# Fitting an antibody to a plant receptor-like kinase

A protein surface that mixes oily side chains, exposed backbone and charged loops poses an awkward chemical problem. Covering the oily parts can favor binding, but any polar group buried along the way loses its water and needs a new partner. Our target, a segment of a putative leucine-rich repeat (LRR) receptor-like serine/threonine-protein kinase from rosids, offers such a surface.

All structures and binding effects here are model predictions, and none is an experimental finding.

Target sequence: MREMFLSDTPLTGKIPDFIGNWTKLKRLRIQGNSFEGPIPSTFSQLISMESLRISDLANVSSSLDFIKDMKNLTDLVLRNTLISGSIPSYIEEYRSLETLDLSFNNITGRIPKALFNMNNLTALFLGNNSFYGPLPEEKK

Starting antibody Fv: VH: QVQLQQSGAELVRPGTSVKISCKASGYESEYQKMGWVKQRPGHGLEWIGDIIPLFDLVNYNEKFKGKATLTADTSSSTAYMQLSSLTSEDSAVYFCATRLKRKPYWGQGTTLTVSS VL: DIQMTQSSSSFSVSLGDRTTITCKASEDIGRSVAWFQQKPGNAPRLLISGSSKNMTGVPSRFSGSGSGKDYTLSITSLQTEDVATYYCQQRDKVPKTFGGGTKLEIK

Computed backbone of the complex, before any changes:
């Protein structure tokens, strides 16, 4: 299975851990449901992922640790999913990333300078989080 | 409909500055990267830099640092490129461009002529 | 700076034929290559990004391939509207450099 779209359904409860066993997944969309967090730690096995879109999780927070090996990502959308922690400095290793949307979460820390090195990035959504400090600058 | 409308052609003297505008409409431009490209006859295309307006996240081609300054006004959905200390080598057509997923959009181009 | 070399400045080809345009990077760019089409008096048009991903509305007769330092744009079943100059661009490292362009003409 390379694609799974689970959107606008009455499904509730936790996201099934067994989705992480479908290691050939390139596109996963889980939006407009009534799921709770966390995002399963088994998702770290989805190393072929190119487009990951999860929105509207309740109750239980998640970290970004599960994306560590998803180096083929072109789209990462984790909107309103109770993401906590900080944006990892290794975000620049996602050389193919074009869209990054981490809006409506509990992310903390500074917005990292690593974003300057993401040359394929075309859209960036970081609003409604708990970032602090100045926006990053790269001196001319 | 998505549209990038650039300011009109400029004829200016060496040593002055000019500010070229690129007005975006039909999408949420403050979150989208806007790129700027220079084209001189016989010199092909040169990437100048890009900006994500809401975050003032700017990358420059080192060749254009000190020459070009990229800014944006999110309230008017307008990106700007200021070129300073103009010389005849700055005479070119300048384009702004963006991409929404797999749909590219370009401004119509702004011709700058620097004439003594 | 990464240099992008398009070794041919122009080609003359027949309608309906297949043609390829090549672009060589001075170092490995990880498939971070874009291809542009430009007709006289117009802005460049992005055809392909990420070496092989067609933009919306770009006909399937356009395809891109390559890895490492060597990249190609292929046009099959050449049409009259394909007469243009084609540029490659690397996006791996700043500055995002363009090739010198390849002009495609009809015999």
């Amino acid at each position: 299975m390379r694609e799974m779209f689970l959107s606008d359904t009455p499904l509730t409860g936790k996201i099934p851990d067994f989705i992480g066993n479908w290691t050939k997944l390139k596109r996963l969309r889980i939006q407009g449901n009534s799921f709770e967090g966390p995002i399963p730690s088994t998702f770290s096995q989805l190393i072929s992922m190119e487009s990951l879109r999860i929105s509207d999780l309740a109750n239980v927070s998640s970290s970004l640790d599960f994306i560590k090996d998803m180096k083929n990502l072109t789209d990462l959308v984790l909107r309103n999913t109770l993401i906590s922690g900080s944006i990892p400095s290794y975000i620049e290793e996602y050389r193919s990333l074009e869209t990054l949307d981490l809006s409506f979460n509990n992310i903390t820390g500074r917005i990292p300078k690593a974003l300057f090195n993401m040359n394929n990035l075309t859209a960036l959504f970081l609003g409604n989080n708990s970032f602090y400090g100045p926006l990053p600058e790269e001196k001319k | 409909q998505v549209q990038l409308q650039q300011s009109g052609a400029e004829l200016v003297r060496p040593g002055t500055s000019v500010k070229i505008s690129c007005k975006a409409s039909g999408y949420e431009s403050e979150y989208q990267k806007m790129g700027w490209v220079k084209q001189r006859p016989g010199h092909g295309l040169e990437w100048i830099g890009d900006i994500i307006p809401l975050f003032d996240l700017v990358n420059y081609n080192e060749k254009f640092k000190g020459k070009a300054t990229l800014t944006a006004d999110t309230s008017s959905s307008t990106a700007y490129m200021q070129l300073s200390s103009l010389t005849s080598e700055d005479s070119a057509v300048y384009f702004c461009a963006t991409r929404l997923k797999r749909k590219p959009y370009w401004g119509q181009g702004t011709t700058l002529t620097v004439s003594s | 700076d990464i240099q992008m070399t398009q070794s041919s400045s122009s080609f003359s080809v027949s309608l309906g034929d297949r043609t390829t345009i090549t672009c060589k990077a001075s170092e490995d760019i990880g498939r971070s290559v874009a291809w542009f089409q430009q007709k006289p008096g117009n802005a460049p048009r992005l055809l392909i990004s990420g070496s092989s991903k067609n933009m919306t509305g770009v006909p399937s007769r356009f395809s891109g391939s390559g890895s490492g330092k060597d990249y190609t744009l292929s046009i099959t079943s050449l049409q009259t509207e394909d007469v243009a100059t084609y540029y490659c661009q690397q996006r791996d490292k700043v500055p995002k450099t363009f090739g010198g362009g390849t002009k495609l003409e009809i015999k």

Binder residues are marked VH or VL, and numbering runs sequentially along each chain. Each design is built on the best design so far and compared with it.

## Design 1: VH 31 and 57

Does the variant with Y to D at position 31 and L to V at position 57, both in VH, at least match the starting design?

Prediction: No, it falls far short.

VH Y31, in CDR-H1, lies against target F125 and shares a backbone hydrogen bond with target L124. VH L57, in CDR-H2, rests on target F116. The variant has no reliable binding pose. Both replacements remove nonpolar surface, a plausible cause, but their effects cannot be separated.

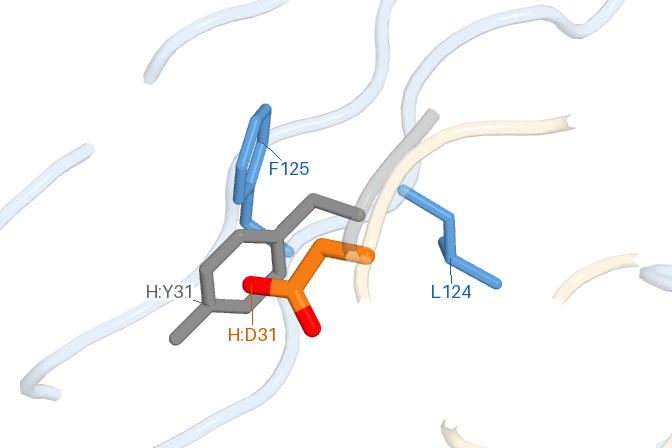
VH Y to D at position 31 beside target L124 and F125, with the old side chain gray, the new one orange and the target's residues blue. These views use one predicted model apiece and draw its polar contacts as dashes; the discussion ignores those that don't recur across predictions.

## Design 2: VH 33

Would you keep or drop K to W at position 33 of VH?

Prediction: Drop it; binding suffers badly.

VH K33, in CDR-H1, nestles against target L121 and T122 and hydrogen-bonds to the backbone of both. With tryptophan, the model cannot place the antibody with confidence. A rigid double ring probably cannot follow lysine's slender path or reproduce its bond to L121.

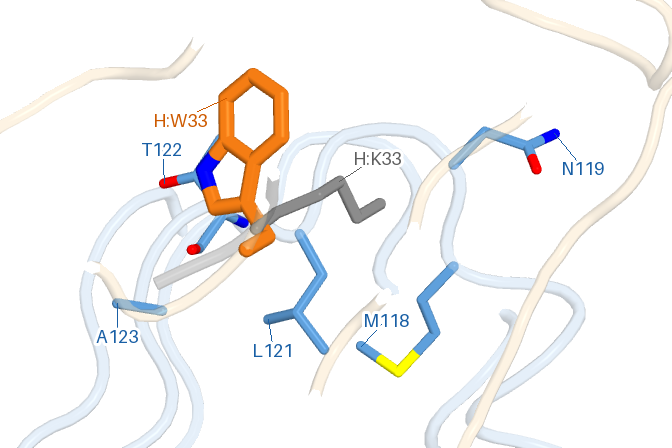
VH K to W at position 33, overlaid on the earlier pose, with target M118, N119, L121, T122 and A123.

## Design 3: VH 31 and 57

Is the variant with Y to D at position 31 and L to I at position 57, both in VH, predicted to bind more strongly?

Prediction: No, it appears to bind much more weakly.

Isoleucine preserves leucine's size and oiliness near target F116, yet no convincing pose emerges. Suspicion falls on the aspartate shared with design 1, which trades a ring for a charge beside target F125, though it is never tested alone.

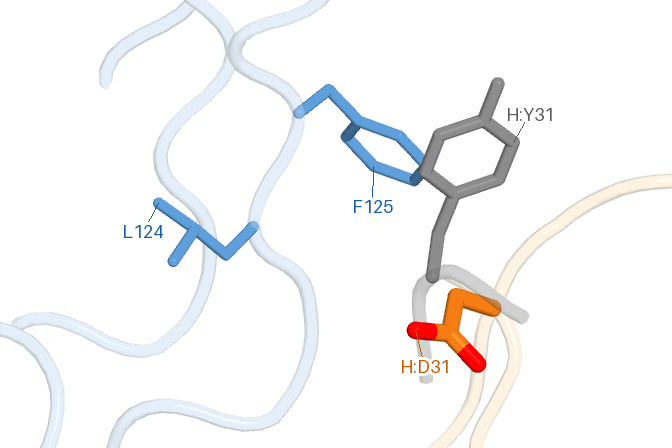
VH Y to D at position 31, with target L124 and F125.

## Design 4: VH 31 and VL 92

Is Y to A at position 31 of VH, with D to T at position 92 of VL, expected to raise affinity?

Prediction: No, it reduces affinity sharply.

Alanine strips away the ring that covers target F125. VL D92, in CDR-L3, makes a backbone hydrogen bond with target N119, which threonine could in principle keep. The pose is too uncertain to show what survives, and either replacement could contribute.

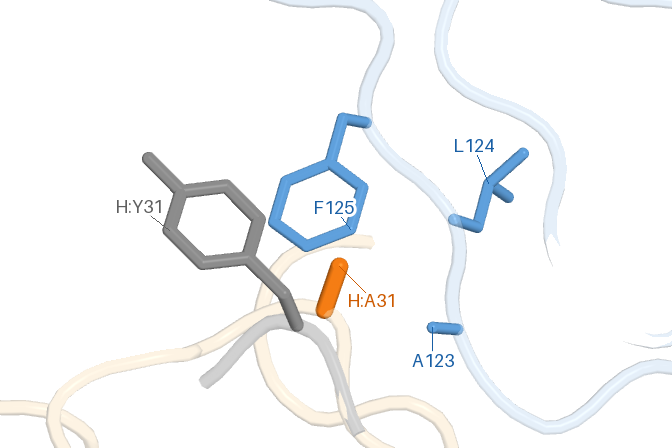
VH Y to A at position 31, overlaid on the earlier pose, with target A123, L124 and F125.

## Design 5: VH 33 and 57

Is the interaction likely to be reinforced by K to A at position 33 and L to M at position 57, both in VH?

Prediction: No, it is likely to be severely undermined.

Alanine lacks lysine's reach toward target L121, while methionine offers target F116 a floppier partner than leucine. No dependable pose remains. With design 2, this hints that VH 33 needs lysine's length and polar tip, although methionine may share the blame.

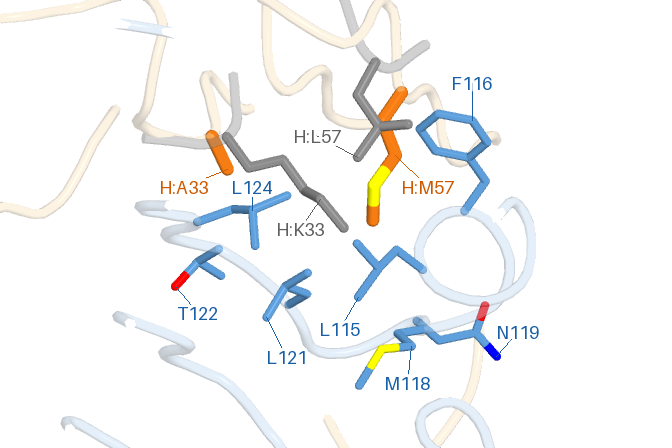
VH K to A at position 33 and L to M at position 57, with target residues including F116, L121 and T122.

## Design 6: VH 59

Is N to D at position 59 of VH likely to hurt the interaction?

Prediction: Yes, it likely hurts a great deal.

VH N59, in CDR-H2, hydrogen-bonds to the backbone of target F116. Aspartate has nearly the same shape, but the modelled complex becomes unreliable. Losing the amide's hydrogen-bond donor may explain this, as may adding a negative charge near target E138.

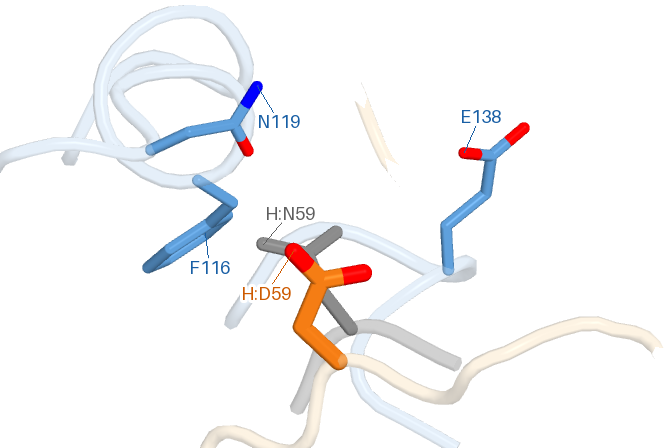
VH N to D at position 59, with target F116, N119 and E138.

## Design 7: VL 96

Does K to P at position 96 of VL give a binder at least as good as the best design so far?

Prediction: No, it misses by a wide margin.

VL K96, in CDR-L3, leans on target N119 and hydrogen-bonds to its backbone. Proline has no donor to offer and may also bend the loop, which could be why no trustworthy pose is found.

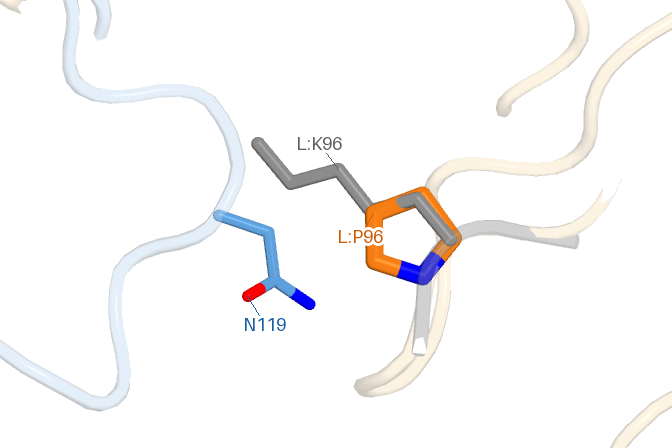
VL K to P at position 96, with target N119.

## Design 8: VL 49

Should we keep or drop S to P at position 49 of VL?

Prediction: Drop it; binding is far weaker.

VL S49 is a framework residue that only grazes target E98, so its contacts do not explain why the pose becomes uncertain. Proline may distort the backbone leading into CDR-L2.

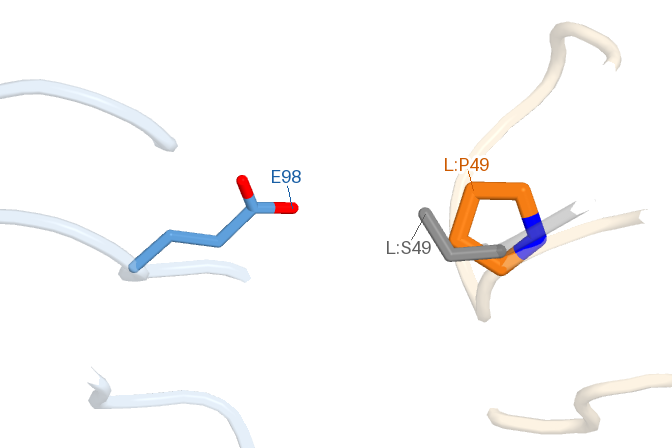
VL S to P at position 49, with target E98.

## Design 9: VH 55

Does the model expect stronger binding from F to Y at position 55 of VH?

Prediction: Yes, it appears to bind more strongly.

VH F55, in CDR-H2, sits against target L124 and L126. Tyrosine keeps that packing and adds hydrogen bonds to the backbone of both leucines. The ring seems to suit their oily side chains while the hydroxyl satisfies their polar backbone. This becomes the best design so far, and VH Y55 carries forward.

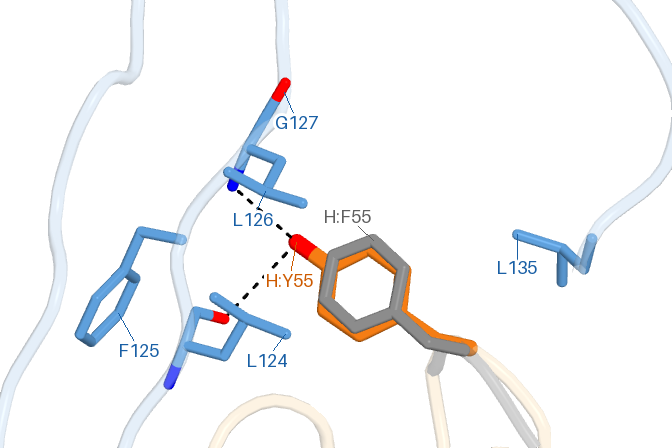
VH F to Y at position 55, with target L124, F125, L126, G127 and L135.

## Design 10: VH 55

Is Y to R at position 55 of VH a predicted gain in affinity?

Prediction: No, affinity drops steeply.

Arginine can donate hydrogen bonds too, but it puts a flexible, charged chain against target L124 and L126, and the model settles on no credible pose. Taken together, the residues tried here suggest that polar bonds help when an aromatic ring supports them. VH Y55 stays.

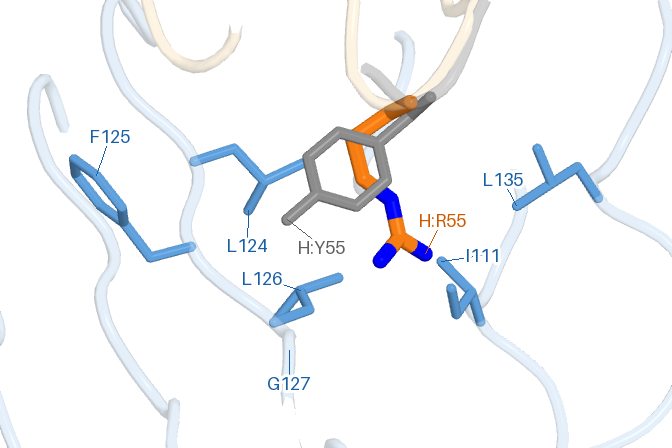
VH Y to R at position 55, overlaid on the earlier pose, with target residues including I111, L124 and L126.

## Design 11: VL 92

Is D to T at position 92 of VL likely to strengthen the interaction?

Prediction: No, it likely weakens it.

In the best design so far, VL D92 also forms a salt bridge with target R95. Threonine keeps the backbone bond to target N119 but loses the charge pair, the likeliest cause. VH K65 also loses touch with target K140.

The setback is milder than in design 4, suggesting that alanine at VH 31 contributes there, although the backgrounds differ. VL D92 stays.

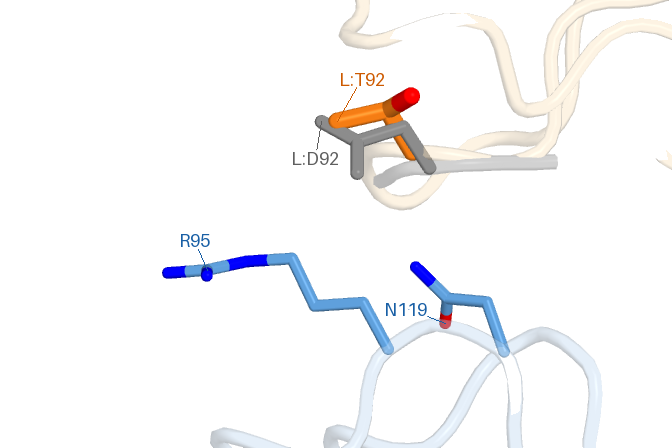
VL D to T at position 92, with target R95 and N119.

## Design 12: VH 32 and VL 91

Are Q to H at position 32 of VH and R to K at position 91 of VL likely to harm the interaction?

Prediction: No, together they should help greatly.

VH Q32, in CDR-H1, only brushes target T122, A123 and F125, whereas histidine settles against A123, perhaps because a flat ring fits that small side chain well. VL 91, in CDR-L3, stays at the fringe of target N119 and N120 with either residue. The contact between VH K65 and target K140 disappears here too, so it seems dispensable.

These modest shifts do not fully explain so large a predicted gain, and neither replacement can be credited alone. Both carry forward.

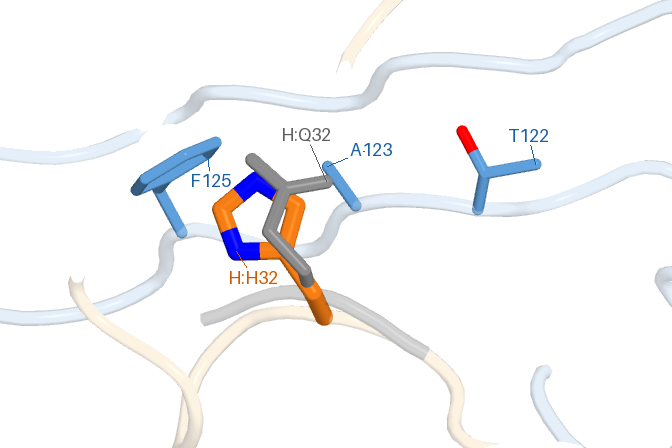
VH Q to H at position 32, with target T122, A123 and F125.

## Design 13: VH 31 and 33

Does the variant with Y to F at position 31 and K to V at position 33, both in VH, hold its own against the best design so far?

Prediction: No, it falls well behind.

Phenylalanine retains a ring for target L124 and F125, but valine has no polar tip to offer target L121. The pose is again unresolved. This fits the other losses involving VH K33, though the missing tyrosine hydroxyl could also matter. Neither replacement is kept.

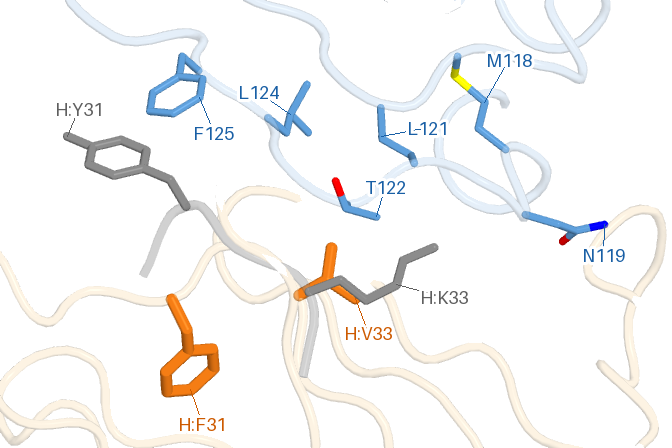
VH Y to F at position 31 and K to V at position 33, overlaid on the earlier pose, with target residues including L121, T122, L124 and F125.

## Design 14: VH 57 and 58

Would you keep or drop L to I at position 57 and V to I at position 58, both in VH?

Prediction: Keep them; binding improves.

VH I57 covers target L115 and F116 as leucine does, and VH 58 still only skims target F116 and E138. VH Y55 even loses its hydrogen bond to target L124, so the contacts leave the gain unexplained. Both replacements are kept. Isoleucine's acceptability at VH 57 here adds to the suspicion of aspartate in design 3.

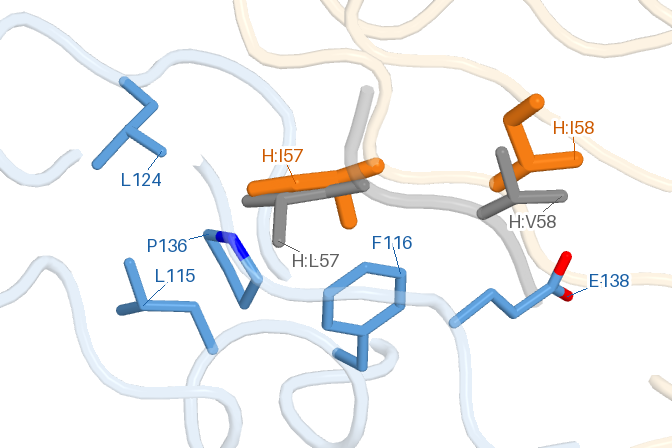
VH L to I at position 57 and V to I at position 58, with target L115, F116, L124, P136 and E138.

## What this target wants

Design 14 is the best overall, with a confidently modelled interface and far better predicted binding than the start. It carries VH H32, Y55, I57 and I58, plus VL K91.

Final sequence: VH: QVQLQQSGAELVRPGTSVKISCKASGYESEYHKMGWVKQRPGHGLEWIGDIIPLYDIINYNEKFKGKATLTADTSSSTAYMQLSSLTSEDSAVYFCATRLKRKPYWGQGTTLTVSS VL: DIQMTQSSSSFSVSLGDRTTITCKASEDIGRSVAWFQQKPGNAPRLLISGSSKNMTGVPSRFSGSGSGKDYTLSITSLQTEDVATYYCQQKDKVPKTFGGGTKLEIK

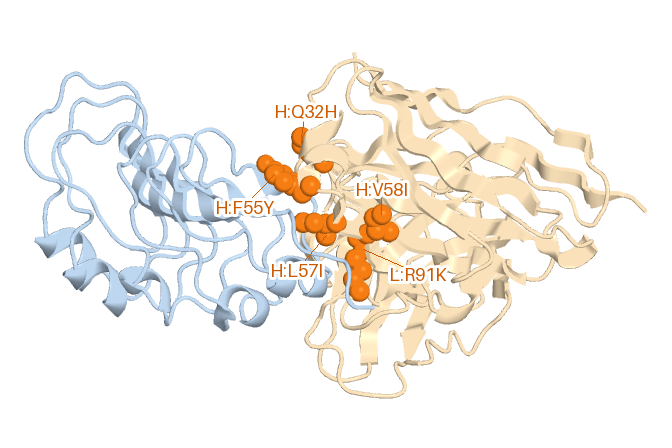
The whole final complex, with the target pale blue, the binder pale orange and side chains that differ from the start as orange spheres.

The predictions favor covering the target's nonpolar side chains while bonding to the backbone beside them. VH Y55 shows this best, packing against target I111, L124 and L126 and hydrogen-bonding to L126. Around it, the favored arrangement has VH Y31 on target F125, VH H32 on target A123 and a branched nonpolar VH 57 on target L115 and F116, though these three are only tested alongside other replacements.

The predictions also favor keeping donors that reach target backbone: VH K33 for L121, VH N59 for F116 and VL K96 for N119. An acidic VL 92 suits target R95. VH R99 and VL K53 pair with target E98 in the final model, but neither is varied.

They argue against tryptophan at VH 33, arginine at VH 55, aspartate at VH 59, threonine at VL 92 and proline at VL 49 or 96. More tentatively, avoid small side chains at VH 31 and 33.